# Mutations in a nanobody directed at a PIN family toxin

The target, a putative toxin-antitoxin system toxin component of the PIN family: MKIVLDTNVLVSAFISKQGQPAAVLDLAVTFPEIELILSQPILDEFKGVISRREVRERFGYSTKRIDQFVTTIRDASTTVEVKSDFKVIKEDPKDNFIVNTAVDGEAEFLISGDRHLRRLKRFKKVRIVSPRTMLGIIGDRFQELVISKDLE

The starting nanobody: QVQLQESGGGLVQAGGSLRLSCAASERKVRRGVVGWFRQGPGKEREFAAAITEKGNIIYYADSVKGRFTISRDNDKNTVYLQMNSLKPDDTAVYYCAALKNWLYNDPTEPEDYDYWGQGTQVTVSS

Modelled complex:
């Protein structure tokens, strides 16, 4: 199963290890049955958001923590070069690199909390789902991976 | 209760080899990172090697690099430590451990690990 997380899902996972975004990311980097697809634009946007002083001070983490987390997810993922240039989202053109990453990485799922992305439901072969929905799909397909206490 | 069981310890002459095994009762028990640590006589517990569940990320302590090889067999729910070119200084109790949330923790730090085996003795004679 190949998946892409949008930048806000990655930010949420970094900030809170107890949430559904964190649970999806943990499964994606831990289990061989799930392949996390990344691209440099996603990593750059993610690092840009969590490096802001306002965000760091609000949530109380160091730049060393940022570097460790970025290194871990990069090493645990497949990085693809984004060659597609589909302009699916007109309201926020920067979101198109996320969709293009999913297409070029041949992802089955794009995990997003963004209303504009989720309203599409699908683009080409890519299904656009929430973190909560993704956990349900993983639970149904990979019942031996699911420990109900770990996925709450 | 999480159950990790080490095996394959024993007595070996210097220059010899041993293969340690770390078996888990269920896949969820060794989920994430599995690490090997060792504690020699009168020494603190130290990191030896660790491997992720995907097997794509491997860590070695400098003292064992090139001599020890960590690997895993997911079908058997088992992690192995192949120890070659053994030295008397490698004499220790060897522990396997599991770290579930490795995204937020250090695989080389023993205090970060969630589950521990009981250990297996390795003795290297001169």

On the target, the site comprises a helical surface around Leu25, Asp26, Val29, Phe69 and Ala76, the Phe31–Glu33 loop, and the C-terminal region. All structures and effects described here are computed, and none is measured. Each variant is compared with the parent sequence, the best design up to that point. Numbering is sequential along each chain and follows no antibody scheme.

## K54R/K100Y/L103Y/Y104L

Binder Lys54 hydrogen-bonds to the target backbone at Ala28 and Ile34, and Lys100 pairs with target Asp150. Binder Leu103 and Tyr104 contact target residues including Leu25 and Phe69, respectively. The variant ranks worse. No reliable pose emerges, and no single mutation can be blamed.

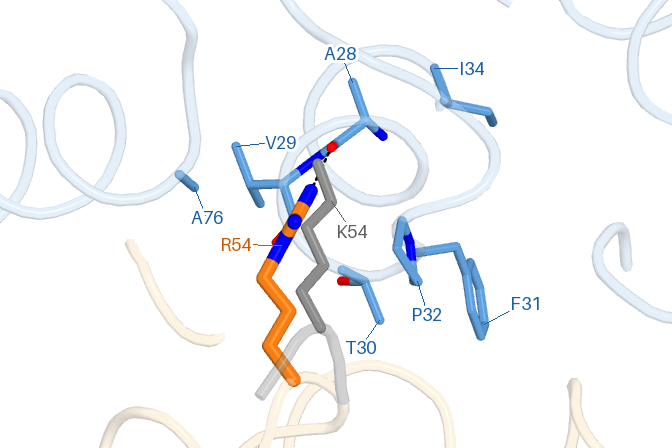
K54R beside target Ala28, Phe31 and Ile34, with the old side chain gray, the new one orange and target residues blue. Here and below, any dashes link polar atoms that lie close in one sampled model; the text counts only contacts that most of the models share.

## R31L/N101S/Y104W/D106N

Binder Arg31 forms salt bridges with target Asp26 and Asp150, which leaves Asn101 only grazing Asp26 nearby. Binder Tyr104 touches target Ala13, Lys17 and Phe69, while Asp106 has no steady partner. Computed binding goes up sharply, and this variant becomes the parent sequence.

Ser101 now hydrogen-bonds to target Asp26, and Trp104 lies against target Lys17, Ala22, Asp26 and Phe69. Leu31 and Asn106 make little or no contact, but binder Arg30 gains a salt bridge with target Glu33. The broad indole and the new polar contacts may all contribute, though their shares cannot be separated.

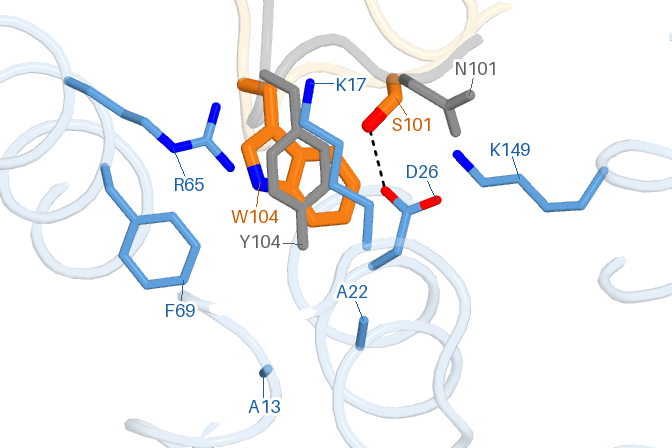
Y104W and N101S with target Lys17, Ala22, Asp26 and Phe69.

## E53Y

Binder Glu53 rests on target Phe31 and Pro32. Tyrosine here is predicted to be harmful. It keeps both contacts, but binder Lys54 loses its hold on target Val29 and Ile34, suggesting that the ring disturbs its neighbor.

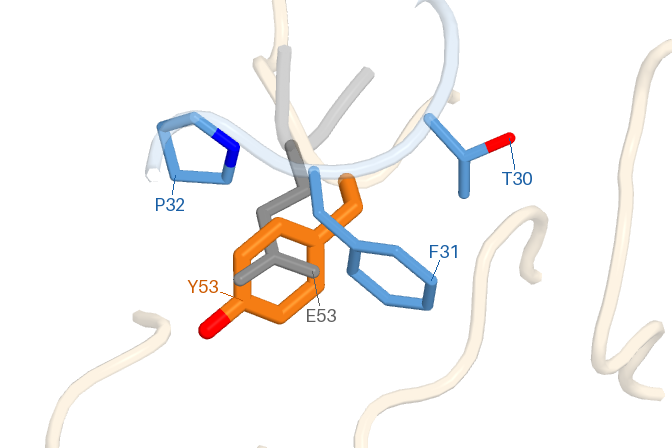
E53Y next to target Phe31 and Pro32.

## I57F

Binder Ile57 lies against target Asp75. The calculation disfavors phenylalanine. The ring finds no additional partner, and binder Arg30 even gains contacts, so the interface does not readily explain the decline.

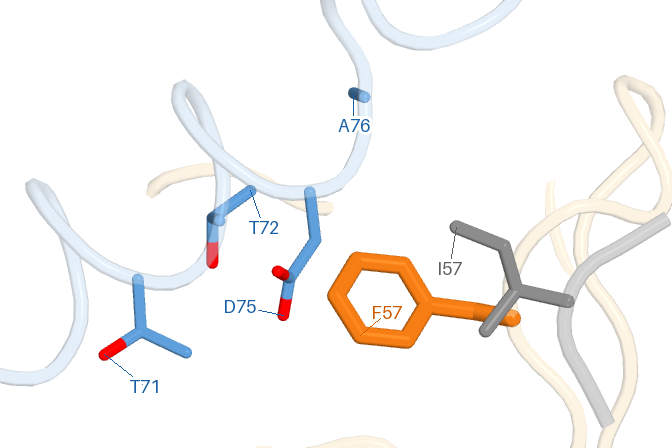
I57F near target Asp75 and Ala76.

## V29L/R30L/N105L/Y115L

Binder Val29 touches target Leu151, Arg30 engages target Phe31, Glu33 and Ser148, and Tyr115 hydrogen-bonds to target Glu152. Binder Asn105 has no steady contact. The variant ranks far worse and has no dependable pose. Leucine can supply neither the Arg30 salt bridge nor the Tyr115 hydroxyl, which may account for part of the loss.

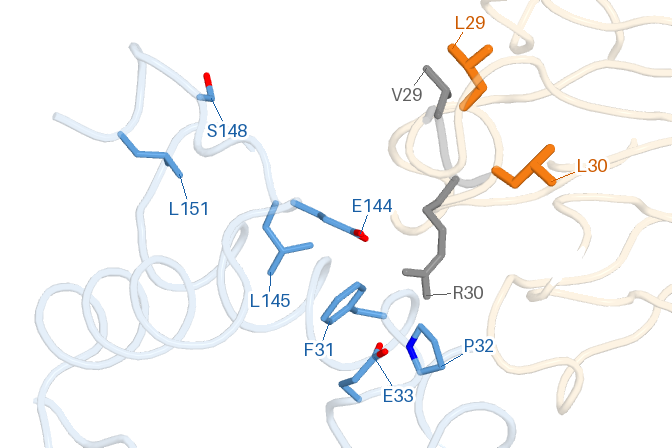
R30L and V29L with target Phe31, Glu33, Ser148 and Leu151.

## L103S

Binder Leu103 sits among target Leu25, Asp26, Val29 and Phe69. Serine is predicted to be severely damaging, and the complex can no longer be modelled with confidence. A small polar group probably leaves this largely hydrophobic patch unfilled.

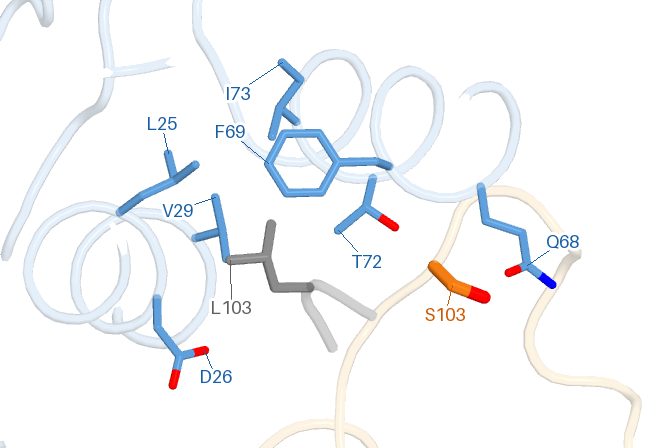
L103S, laid onto the parent's pose, with target Leu25, Val29 and Phe69.

## V29H

Binder Val29 contacts target Leu151. Histidine is predicted to be tolerated, ranking about the same, and is not carried forward. His29 has no steady partner and binder Tyr115 leaves target Glu152, while binder Arg30 gains target Glu144. These peripheral contacts appear exchangeable.

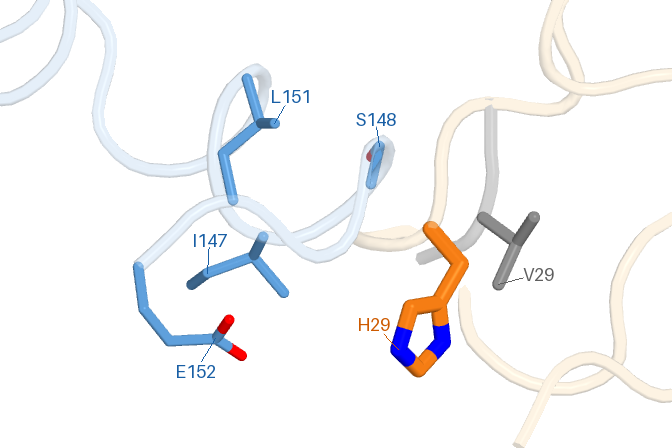
V29H near target Leu151 and Glu152.

## R30F/I57F/Y59E/L103V

Binder Arg30 pairs with target Glu33, Ile57 and Tyr59 lie by target Asp75, and Leu103 covers the hydrophobic patch. Computed binding goes down steeply, leaving no trustworthy pose. I57F is already disfavored alone. A lost salt bridge, an acid near Asp75 and a shorter residue 103 could each add to the harm.

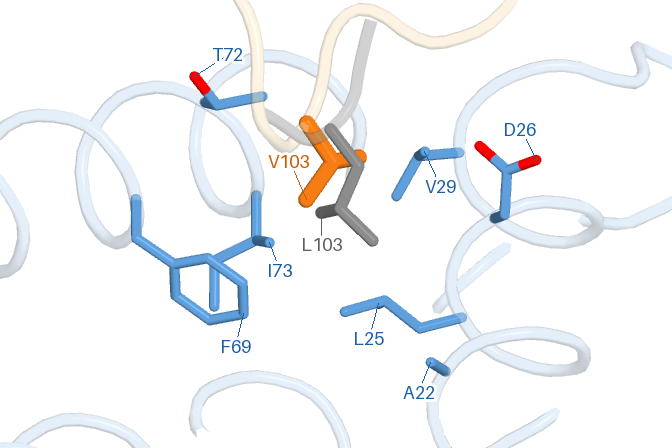
L103V with target Leu25, Val29 and Phe69.

## K54F

Binder Lys54 runs along target Val29 to Pro32 and hydrogen-bonds to the backbone of target Ala28, Ile34 and Ala76. The calculation strongly disfavors phenylalanine. The pose shifts, and Phe54 touches only target Phe31 and Pro32. Lysine probably anchors the loop by offering its ammonium group to backbone carbonyls, which a phenyl ring cannot do.

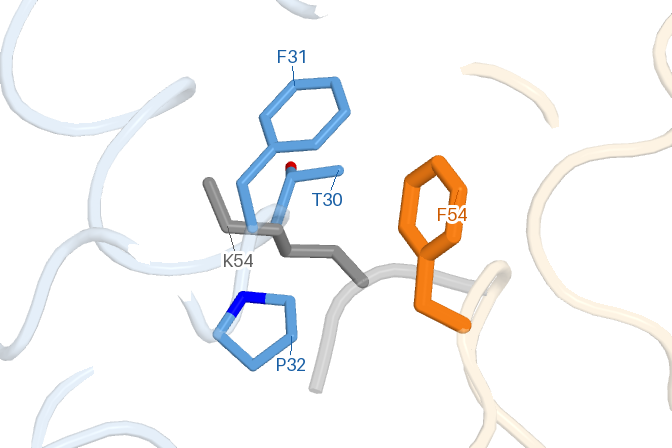
K54F beside target Thr30, Phe31 and Pro32, with the old binder laid onto the new pose.

## K100A/L103I/N106D/Y115F

Binder Lys100 hydrogen-bonds to target Lys149, and Tyr115 to target Glu152. Binder Leu103 occupies the hydrophobic patch, and Asn106 brushes target Gln68. This combination ranks much worse. Ile103 keeps leucine's partners and adds target Thr72, whereas Ala100, Asp106 and Phe115 make little or no contact. Detachment from the target's C-terminal region is one possible cause, although isoleucine may also fit less well.

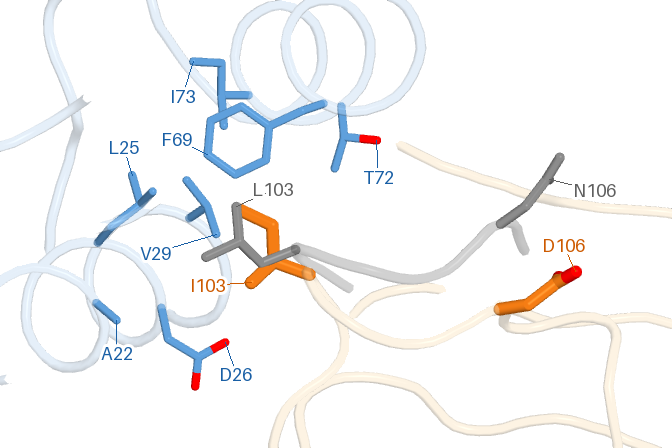
L103I and N106D, with target Leu25, Phe69 and Thr72.

## V29I/R30H/G32T/L103R

Binder Val29 touches target Leu151, Arg30 pairs with target Glu33, Gly32 grazes target Thr30, and Leu103 covers the patch. Together the mutations are predicted to be very harmful, and the pose is uncertain. Removing one charge from an acidic partner and placing another on a nonpolar surface could both be costly.

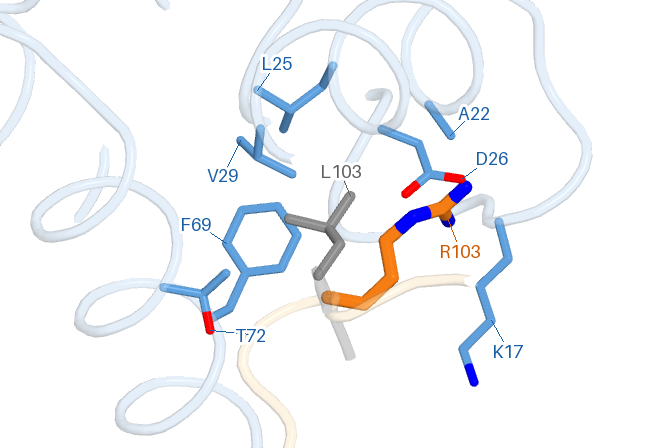
L103R, laid onto the parent's pose, with target Leu25, Val29 and Phe69.

## T52I

Binder Thr52 has no steady target contact. Isoleucine is predicted to be advantageous and enters the parent sequence. It lightly touches target Val29 and Thr30, while binder Arg30 gains a salt bridge with target Glu144 and Tyr115 leaves target Glu152. Extra nonpolar surface may help, but so light a contact leaves the cause uncertain.

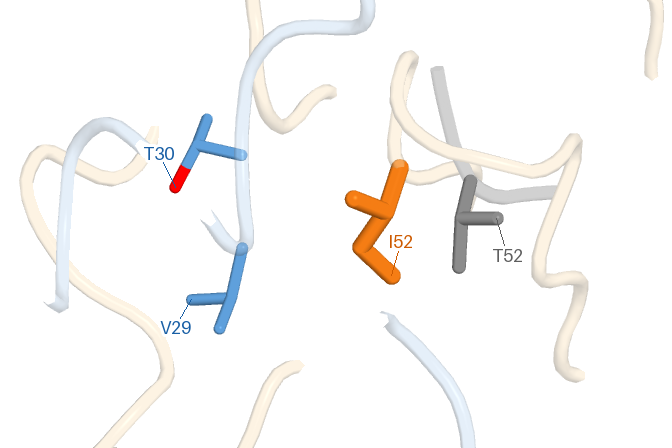
T52I near target Val29 and Thr30.

## W104E

Binder Trp104 lies against target Lys17, Ala22 and Phe69. With glutamate, computed binding goes down. Glu104 forms a salt bridge with target Arg65 but loses Ala22, and binder Lys100 and Trp102 each lose a hydrogen bond. The charge pair apparently cannot replace the broad ring.

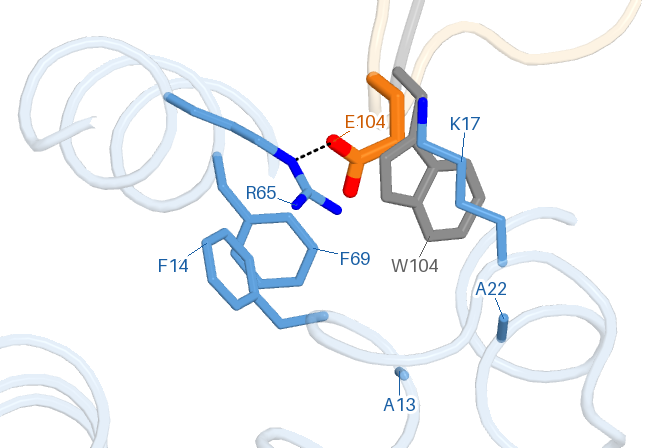
W104E with target Lys17, Ala22, Arg65 and Phe69.

## L103R

Binder Leu103, in contact with target Leu25, Asp26, Val29 and Phe69, is here the only residue changed. The variant ranks worse. Arg103 merely brushes Asp26, with no salt bridge, so the hydrophobic packing seems to be lost without compensation.

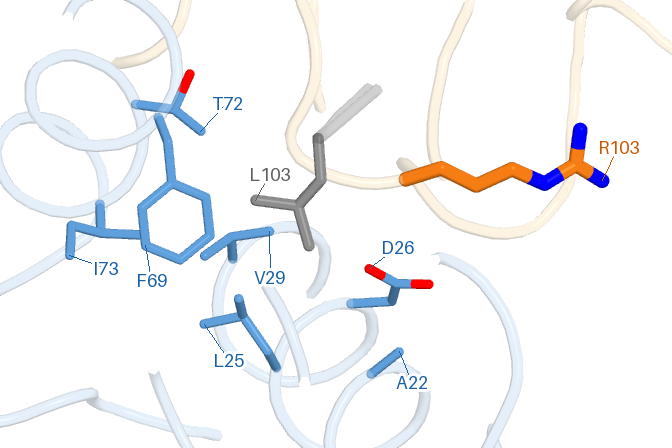
L103R with target Leu25, Asp26, Val29 and Phe69.

## R30K/G32S/K54P/L103F

Binder Arg30 pairs with target Glu33 and Glu144, and Gly32 skims target Thr30 and Phe31. Binder Lys54 bonds to the target backbone, and Leu103 fills the patch. The variant is heavily disfavored and yields no credible pose. Proline lacks both the ammonium group and the backbone NH of lysine, making it a plausible but unproven contributor.

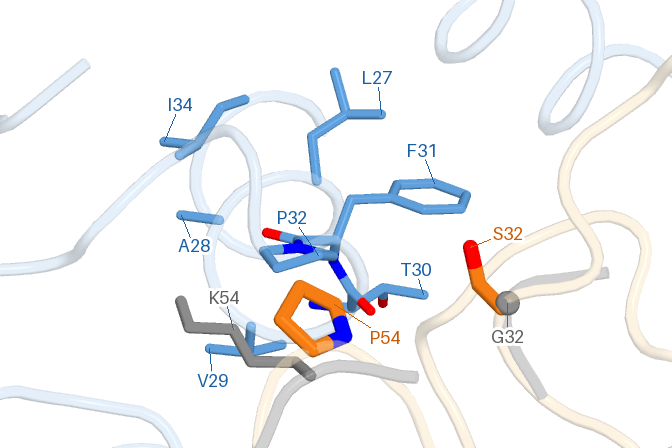
K54P and G32S, laid onto the parent's pose, with target Ala28, Thr30 and Ile34.

## L103G

This mutation removes the side chain that binder Leu103 sets against target Leu25, Asp26, Val29 and Phe69. It is predicted to be damaging. Gly103 makes only a backbone hydrogen bond to Asp26, and binder Ser101 loses its own bond to that residue. An uncovered patch is again the likely cause, though the contacts do not explain why serine cost more in the earlier parent.

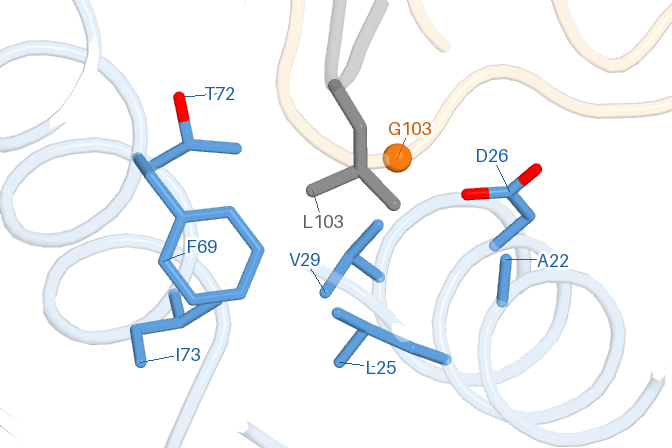
L103G with target Leu25, Asp26, Val29 and Phe69.

## N105G

Binder Asn105 has no steady partner on the target. Glycine is predicted to be helpful and is kept in the parent sequence. It makes no steady contact either, so the interface does not explain the gain. Glycine may ease the backbone turn next to binder Trp104.

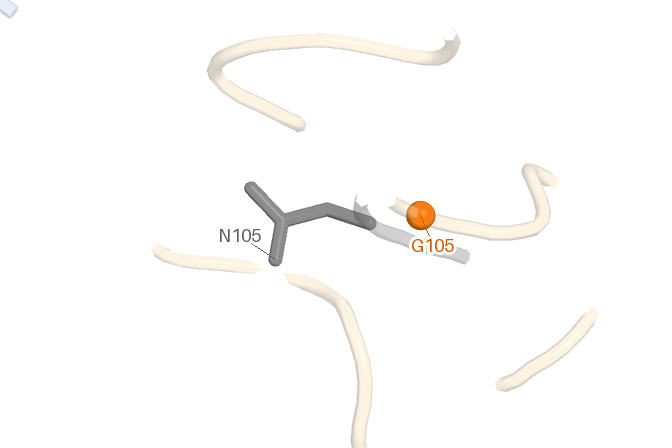
N105G, with no target residue close enough to be drawn.

## Y59R

Binder Tyr59 only grazes target Asp75. Arginine is predicted to be harmless but no better, and is not retained. It forms a salt bridge with Asp75, whose benefit may be offset by the cost of shedding water.

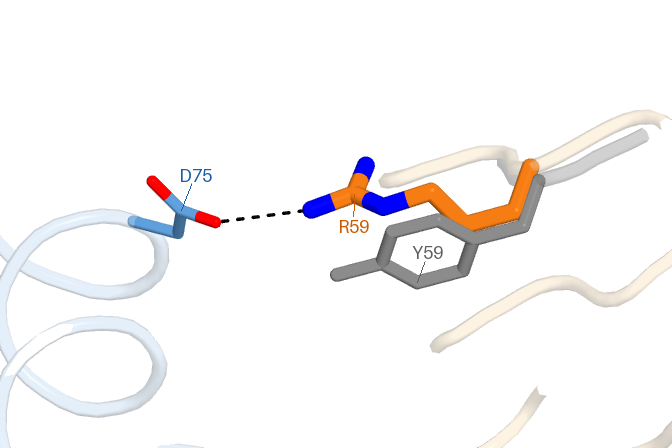
Y59R beside target Asp75.

## R31L/T52I/N101S/Y104W/N105G/D106N

The best design overall carries these mutations, ranks far better than the starting nanobody and has a confidently predicted interface.

Its sequence: QVQLQESGGGLVQAGGSLRLSCAASERKVRLGVVGWFRQGPGKEREFAAAIIEKGNIIYYADSVKGRFTISRDNDKNTVYLQMNSLKPDDTAVYYCAALKSWLWGNPTEPEDYDYWGQGTQVTVSS

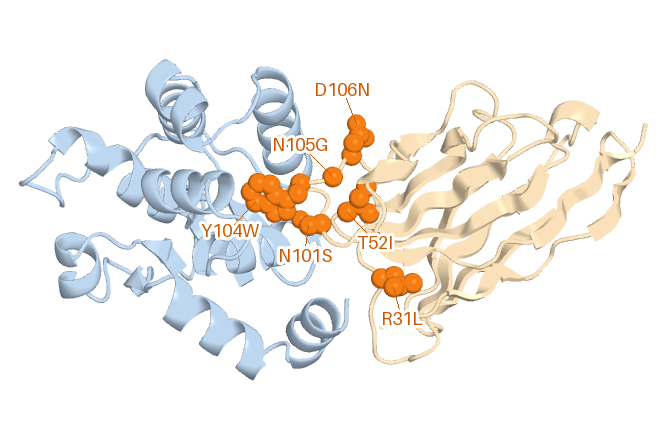
The final complex, with the target pale blue, the binder pale orange and side chains that differ from the start as orange spheres.

The predictions favor a hydrophobic CDR3 on the target's helices: leucine at binder position 103 against target Leu25, Val29 and Phe69, and tryptophan at 104 against target Lys17 and Ala22. Binder Trp102, never varied, covers target Val29, Thr72 and Ala76. In CDR2 they favor lysine at 54, bonding to the target backbone at Ala28 and Ile34, along with isoleucine at 52 and 57. Glycine is preferred to asparagine at binder position 105.

Polar contacts complete the modelled interface, with binder Arg30 meeting target Glu33 and Glu144, binder Ser101 meeting target Asp26, and binder Lys100 meeting target Lys149. None of these three positions is tested alone.

The calculations argue against small or charged residues at binder position 103, glutamate at 104, and the aromatic substitutions tried at 53, 54 and 57. A new salt bridge does not by itself improve predicted binding, least of all when it replaces broad packing.